User: The target is an XRE family transcriptional regulator from Eubacteriales: MSYPRLKDLREDAELTQKEIAAVLGIDQRVYSNYETGKREIPTRFVIRLASYYHTSTDYILGRTNEPNPYPPLPQRRDR

The starting antibody Fv is: VH: QVQLQQSGPRLVRPSQTLSLTCAISGDSISSSGAFWSWIRQSPSRGLEWLGRTTLGRLRFNKYAVSVESRITVNPDTSRNQFTLQLNSVTPEDTALYYCARTDSNRDKGEAFEYWGQGTLVTVSS VL: QSALTQPASVSGSPGQSITISCTGTSSDIGYFDSVHWYQQHPDKAPKVLLYEVSKRASGVSSRFSGSKSGNTASLTISGLQAEDQADYHCQSYTTDLRLVFGGGTKLTVL

The predicted pose of the binder on its target:
């Protein structure tokens, strides 16, 4: 499954695949497989990329056209 | 042919905001691939990269950890310039401030090919 | 304090070779192989000397060469000349996509 907004967001931020792969702590080839849809991107990386690009997981996954993030969860003090 | 012209005050009081402007000629701030950065230099810390901005559909700034709570770098495409805003300054922010730009599309990686003339900013009461 | 460690000063005589080191962590200098060197004369902005470890910027003499092994990059100046007296700075790109400089090296030509 491919998610075209992965490439769109990276190019909008003017980052290479090697750069965003470094942010995720993975090999560039692994990231390229996610971006092309050769492998489905794990949920943990979708969450991290949403935070990194300051957007929502729904935007990345194509469930909304609203690029701005939703309000965050209240921060927990005990953990 | 690309030139970066800096402007802004040379004296700022402690606790105030340092604001500098970098005007660009011979290129557009909207040109893709470049990092548009602020760098400062002091005898005690040498060269210190402060932060960058890039232009795209979503703007993605990056800042040095040491200043990330106090710094903003803003592009202004209508005036072909970008600004530094550093809040809550102390005398330790006294330095020679440069704006700088990488080569187009970072063809030479993250090397800063173009530098402004420098602005010596003193933070003093 | 600097993420990259350079010697504070190096000296040499005309005609000799000198080497300036730049060392950091694998995160700070080891991952991207994106190490750049700048020459800075008094009262002037830094000027790119080498980029991407070993590539010379336009107009830079072949007397300047660069290398990197593991987490240490090196700038070598052969055939030292009086005009080489300057400050030299290394720069790298980190895995969290920040830029870092070394503390700088003052080269004195005796």
């Amino acid at each position: 499954m491919s998610y075209p907004r992965l490439k769109d967001l990276r190019e909008d931020a003017e980052l290479t695949q090697k750069e965003i792969a470094a942010v995720l702590g993975i090999d560039q080839r692994v990231y390229s497989n996610y971006e092309t849809g050769k492998r489905e991107i794990p949920t943990r990386f979708v969450i991290r990329l949403a935070s990194y690009y300051h957007t929502s997981t729904d935007y990345i996954l194509g469930r909304t056209n609203e690029p701005n993030p939703y309000p965050p969860l209240p921060q927990r003090r005990d953990r | 042919q690309v030139q970066l012209q800096q402007s802004g005050p040379r004296l700022v009081r402690p606790s105030q905001t340092l604001s500098l402007t970098c005007a660009i000629s011979g290129d557009s701030i909207s040109s893709s691939g470049a990092f548009w950065s602020w760098i400062r230099q002091s005898p005690s810390r040498g060269l210190e990269w402060l932060g960058r901005t890039t232009l795209g559909r979503l703007r993605f700034n990056k800042y040095a950890v040491s200043v990330e709570s106090r710094i903003t770098v803003n592009p202004d495409t209508s005036r072909n310039q970008f600004t530094l805003q550093l809040n809550s300054v102390t005398p330790e922010d006294t330095a020679l401030y440069y704006c700088a730009r990488t080569d187009s599309n970072r063809d030479k990686g993250e090397a800063f090919e173009y530098w402004g003339q420098g602005t010596l900013v003193t933070v003093s009461s | 304090q600097s993420a990259l460690t350079q010697p504070a000063s190096v000296s040499g005589s005309p005609g000799q070779s000198i080497t300036i080191s730049c060392t950091g962590t694998s995160s700070d200098i080891g991952y991207f192989d994106s190490v750049h060197w700048y020459q800075q004369h008094p009262d002037k902005a830094p000027k790119v000397l080498l980029y991407e470890v070993s590539k010379r910027a336009s107009g830079v003499s072949s007397r300047f060469s660069g290398s990197k092994s593991g987490n240490t990059a090196s700038l070598t100046i052969s055939g030292l000349q009086a005009e080489d007296q300057a400050d030299y700075h290394c720069q790298s790109y980190t895995t969290d996509l920040r830029l870092v400089f070394g503390g700088g090296t003052k080269l004195t030509v005796l």

Where do they meet?

Reply: The site includes the target's acidic D12, E14 and E19 and nonpolar A13, A22 and V23. Numbering is sequential along each chain; antibody residues are marked heavy or light, and the rest are the target's. Every structure and outcome here is computed, not measured.

User: What does heavy E110R with light Y93L do? Heavy E110 sits near E19, which light Y93 touches and hydrogen-bonds.

Reply: It is predicted to bind better and becomes the best design so far. Heavy R110 forms a salt bridge with E19 and hydrogen-bonds the E14 backbone, while light L93 still touches E19. Replacing repulsion with attraction probably helps, though the changes are not separated here.

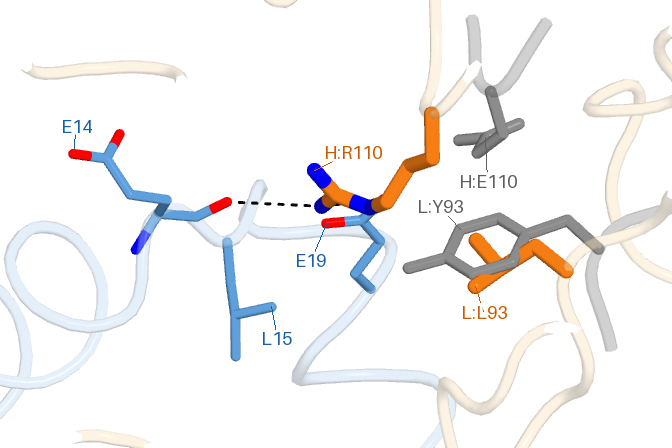
Heavy E110R and light Y93L near E14, L15 and E19, with old side chains gray, new ones orange and target residues blue. Throughout, dashed lines are the polar contacts of just the one model drawn; some don't hold up in repeat predictions, and the text doesn't count them.

User: Building on that, what about heavy G33Y with light F32R? The glycine's backbone hydrogen-bonds E14, and the phenylalanine lies against K18, E19 and A22.

Reply: The pair ranks worse. It has no reliable modelled placement, so contacts cannot explain why.

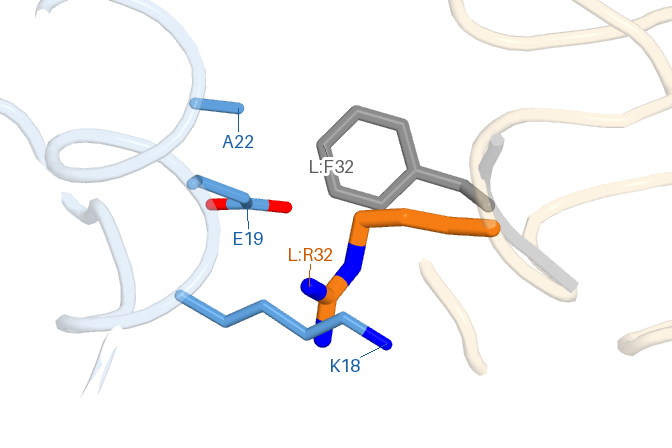
Light F32R, overlaid on the earlier pose, beside K18, E19 and A22.

User: And heavy R57S/L58G with light F32Y? Heavy R57 pairs with D8 and D12, heavy L58 touches P67, and light F32 covers K18, E19 and A22.

Reply: This comes out behind in the prediction. Its geometry is uncertain, though losing the arginine's salt bridges may contribute.

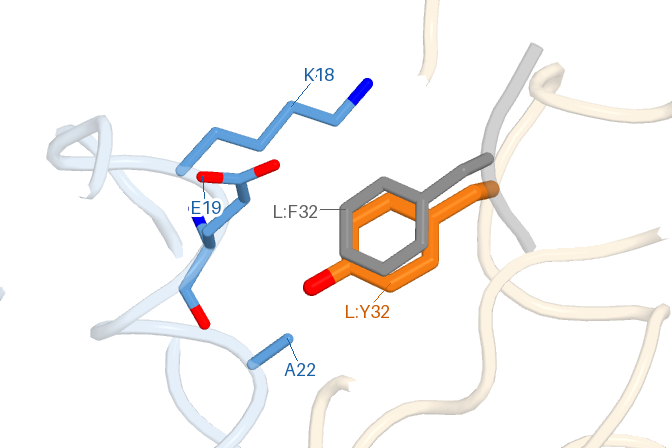
Light F32Y beside K18, E19 and A22.

User: Heavy F35 rests on E14. What if heavy F35M accompanies light F32I, replacing the ring over K18, E19 and A22?

Reply: That is computed to be unfavorable. The methionine only grazes E14, the isoleucine keeps just A22, and heavy S32 loses its hydrogen bond to E14. The rings probably cover this surface more fully.

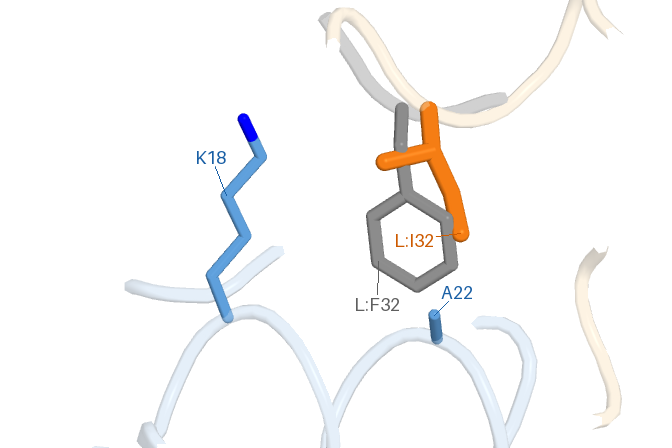
Light F32I near K18 and A22, with the old binder overlaid on the new pose.

User: How about heavy S32I with light T95E? The serine hydrogen-bonds E14, and the threonine brushes A22 and V23.

Reply: The design ranks far worse, with no dependable pose. Isoleucine cannot make the serine's side-chain bond, and glutamate adds negative charge near an acidic site; either could matter.

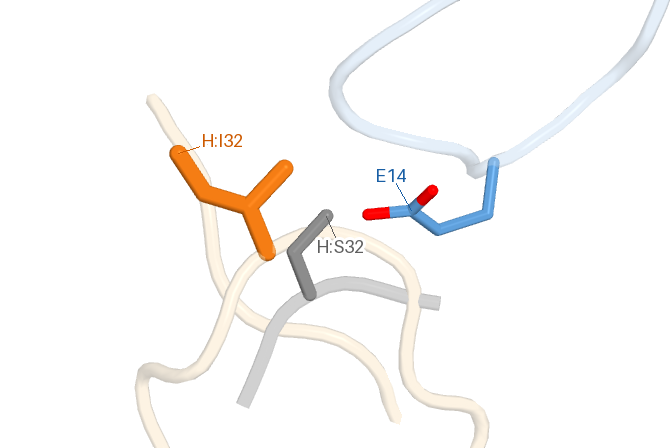
Heavy S32I beside E14.

User: What about heavy R57D/R110M with light L97Y? The arginines pair with D8, D12 and E19, and the leucine sits against L15, E19 and V23.

Reply: It is predicted to bind worse. The new contacts are unresolved, but removing positive charges that face carboxylates is a plausible cost.

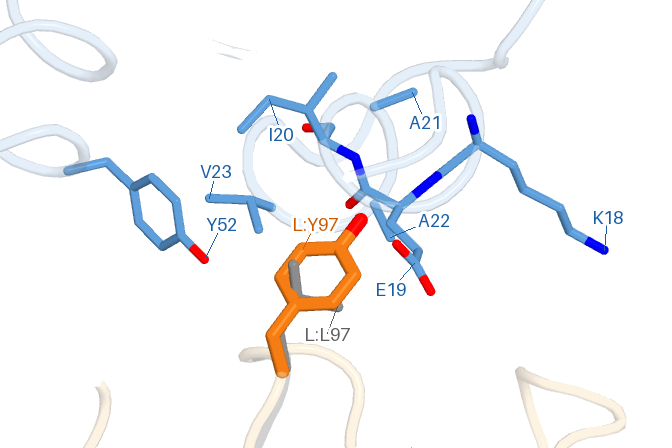
Light L97Y, overlaid on the earlier pose, near E19, V23 and Y52.

User: Suppose that light L97Y change comes with heavy S32K/L58W instead, where the old residues contact E14 and P67?

Reply: That comes out far behind in the prediction, without a trustworthy placement. Tyrosine may crowd the leucine's spot by L15 and V23, but its effect is not isolated.

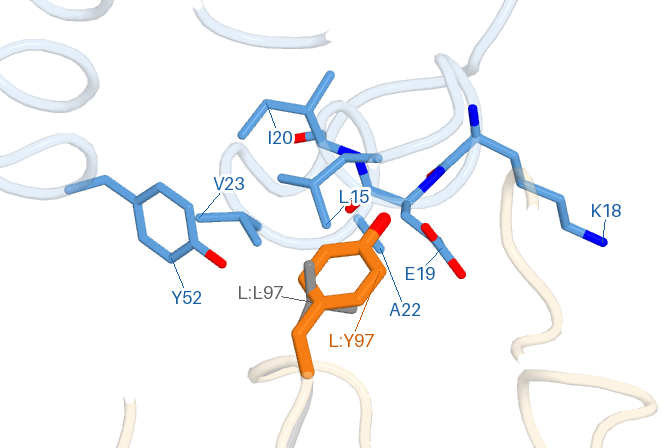
Light L97Y, overlaid on the earlier pose, near L15, E19 and V23.

User: And heavy S32K/T54S/L58Y? The serine bonds to E14, the threonine skims D12, A13 and E14, and the leucine meets P67.

Reply: It ranks about the same, so the best design so far stays. Heavy Y58 touches L9, D12 and P67 and hydrogen-bonds the target's Y59, while heavy K32 only brushes E14 and heavy S54 skims D12 and A13. The added packing may offset the lost E14 bond.

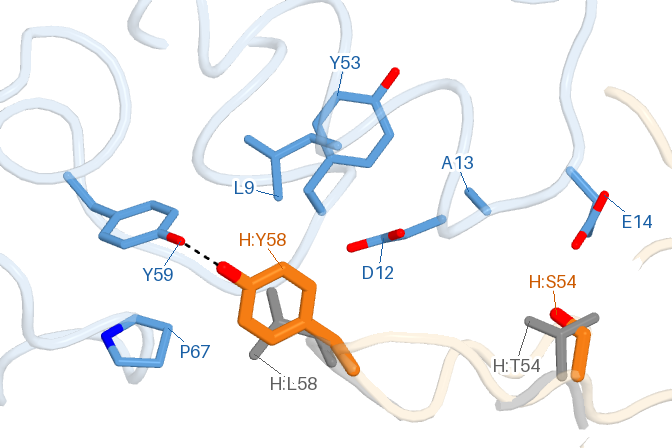
Heavy T54S/L58Y among L9, D12, A13, Y59 and P67.

User: What of heavy F35Y/R106S with light F32H? Heavy F35 touches E14, heavy R106 salt-bridges it, and light F32 covers K18, E19 and A22.

Reply: The prediction puts it far behind. No reliable pose emerges, so the lost salt bridge is only one possible cause.

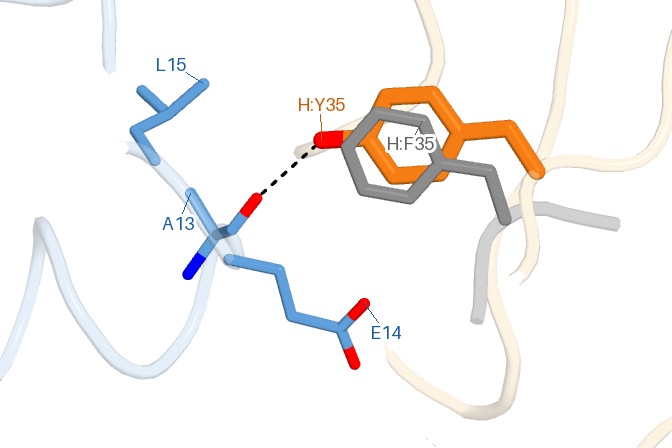
Heavy F35Y near A13, E14 and L15.

User: What does heavy L58G do alone, removing the side chain on P67?

Reply: It is computed to be favorable and is carried forward. The glycine makes no lasting contact and heavy F35 leaves E14, but heavy L55 now meets D12 and E14, and heavy R59 hydrogen-bonds the H54 backbone. Glycine's flexibility may let CDR-H2 settle differently.

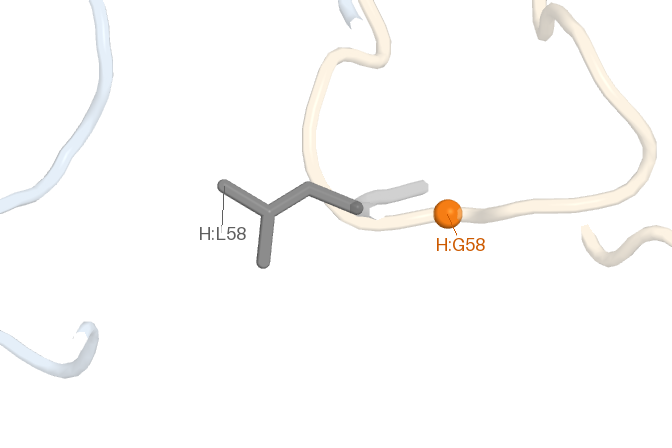
Heavy L58G, with the old binder overlaid on the new pose and no target residue near enough to draw.

User: And light L93T/T95F/D96T? The leucine rests on E19, the threonine grazes A22 and V23, and the aspartate skims Y52.

Reply: This ranks far worse. Neither new threonine holds a contact, and the phenylalanine still only grazes A22 and V23. Losing the packing against E19 with nothing in return may be responsible.

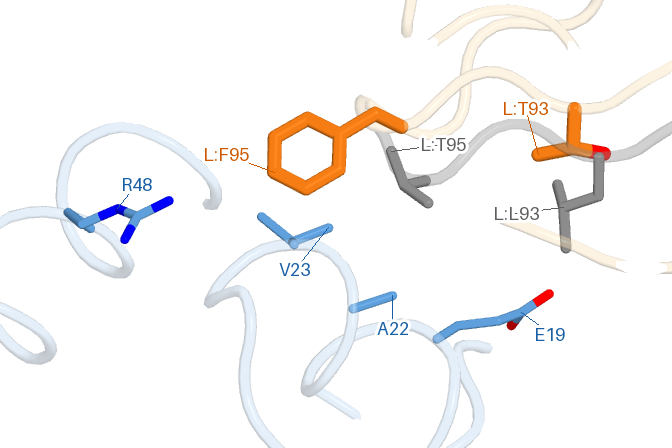
Light L93T/T95F near E19, A22, V23 and R48.

User: What about light F32Y alone, changing the ring over K18, E19 and A22?

Reply: It is predicted to bind far worse. Its placement is uncertain, but the added hydroxyl may lack room or a hydrogen-bond partner. This change may have masked heavy L58G's benefit earlier.

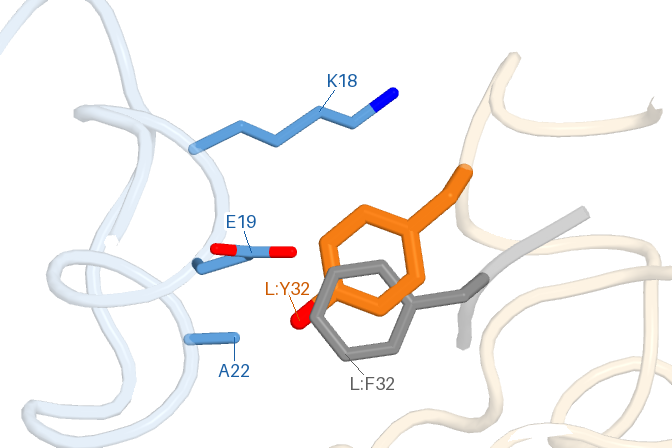
Light F32Y next to K18, E19 and A22.

User: How does heavy G33K/F60H fare? The glycine's backbone bonds to E14, and the phenylalanine lies against L9, D12, A13 and Y53.

Reply: The pair is computed to be unfavorable. The lysine and heavy F35 touch E14, while the histidine meets A13 and bonds to the Y52 backbone. Heavy S32 and T54 lose E14 contacts, and heavy L55 leaves D12. These losses, with the reduced nonpolar packing, probably outweigh the gains.

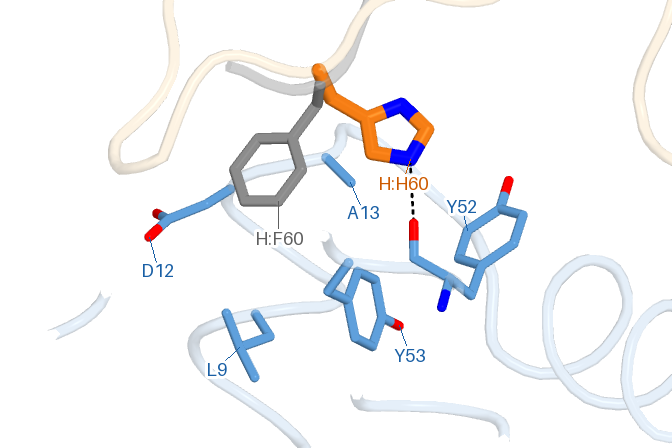
Heavy F60H among L9, D12, A13, Y52 and Y53.

User: And light T95A, where the threonine just brushes A22 and V23?

Reply: It ranks worse. Alanine brushes the same residues, so local contacts do not explain it; elsewhere, heavy R59 loses a hydrogen bond to N68.

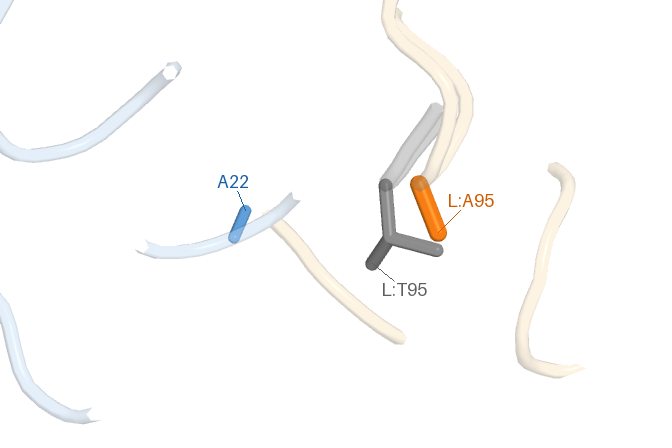
Light T95A beside A22.

User: What about heavy S32R/R106K with light L97I? The serine and arginine both bond to E14, and the leucine touches L15, E19 and V23.

Reply: That comes out far ahead in the prediction and becomes the best design so far. Heavy R32 salt-bridges E14 and hydrogen-bonds the E11 backbone, while heavy K106 keeps the E14 bridge and adds T16. Light I97 retains the leucine's contacts, and light D96 gains a backbone hydrogen bond to Y52. The extra charge pairing plausibly helps, though no single change can be credited.

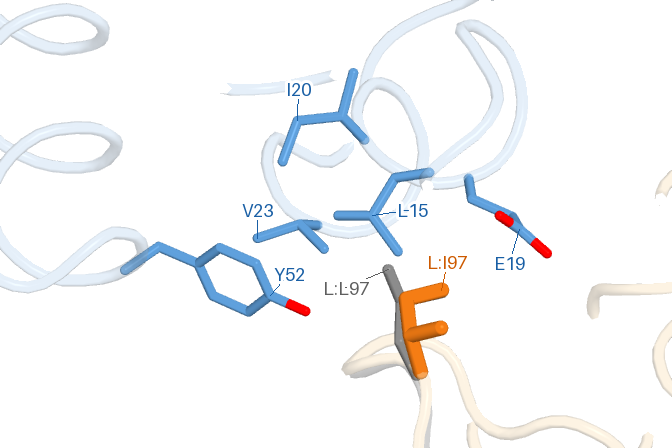
Light L97I among L15, E19, I20, V23 and Y52.

User: What does heavy R110E do there? The arginine pairs with E19 and bonds to the E14 backbone.

Reply: Predicted binding is far worse. Glutamate holds no contact, heavy K106 loses its E14 bridge and T16 packing, and light D96 loses its Y52 bond, despite new contacts from heavy R32, F35 and R59. Repulsion from E19 is the likely cause.

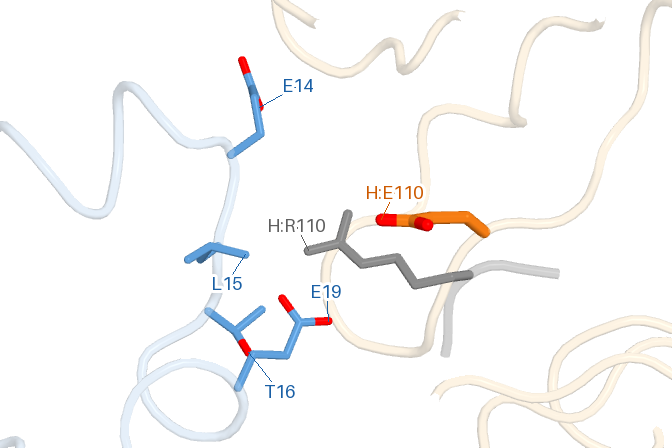
Heavy R110E near E14, L15, T16 and E19.

User: And light I97K, replacing the isoleucine against L15, E19 and V23?

Reply: It is computed to be strongly unfavorable, with no dependable geometry. Burying a charge beside L15 and V23 probably costs more than nearby E19 can repay.

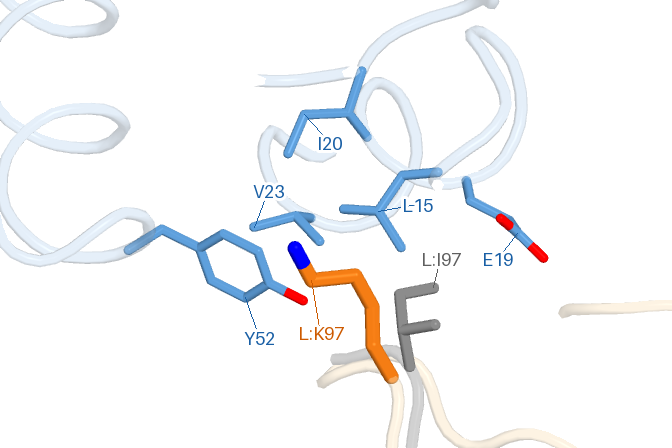
Light I97K, overlaid on the earlier pose, near L15, E19 and V23.

User: Which design ranks best overall?

Reply: Heavy S32R/L58G/R106K/E110R with light Y93L/L97I, which ranks far better than the start and has a confidently predicted interface: VH: QVQLQQSGPRLVRPSQTLSLTCAISGDSISSRGAFWSWIRQSPSRGLEWLGRTTLGRGRFNKYAVSVESRITVNPDTSRNQFTLQLNSVTPEDTALYYCARTDSNKDKGRAFEYWGQGTLVTVSS VL: QSALTQPASVSGSPGQSITISCTGTSSDIGYFDSVHWYQQHPDKAPKVLLYEVSKRASGVSSRFSGSKSGNTASLTISGLQAEDQADYHCQSLTTDIRLVFGGGTKLTVL

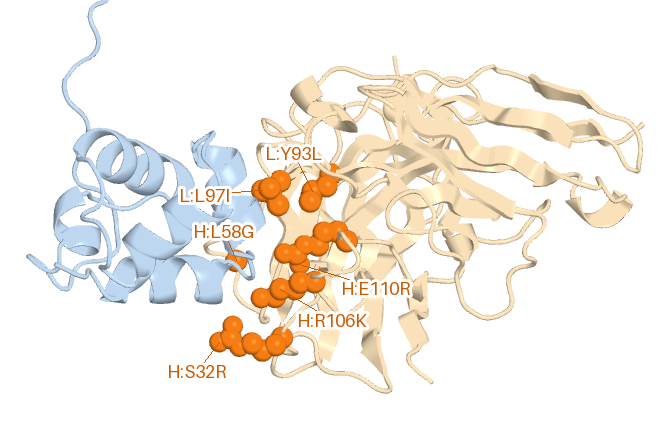
The final complex, with the target pale blue, the binder pale orange and side chains that differ from the start as orange spheres.

User: What does this target want from a binder?

Reply: The predictions favor positive side chains facing its carboxylates: heavy R110 at E19, heavy R32 and K106 at E14, and heavy R57 at D12. Only heavy 110 is tested alone among these. They also favor nonpolar packing, with phenylalanines at light 32 over A22 and heavy 60 over A13 and Y53, and branched aliphatics at light 93 and 97. Glycine suits heavy 33, whose backbone bonds to E14, and heavy 58, where it seems to help neighboring residues reach the target.

They disfavor an acid at heavy 110, tyrosine at light 32, lysine at light 97 and replacing light T95. Even at this acidic site, positive charge appears to help only where it reaches a carboxylate without displacing nonpolar packing.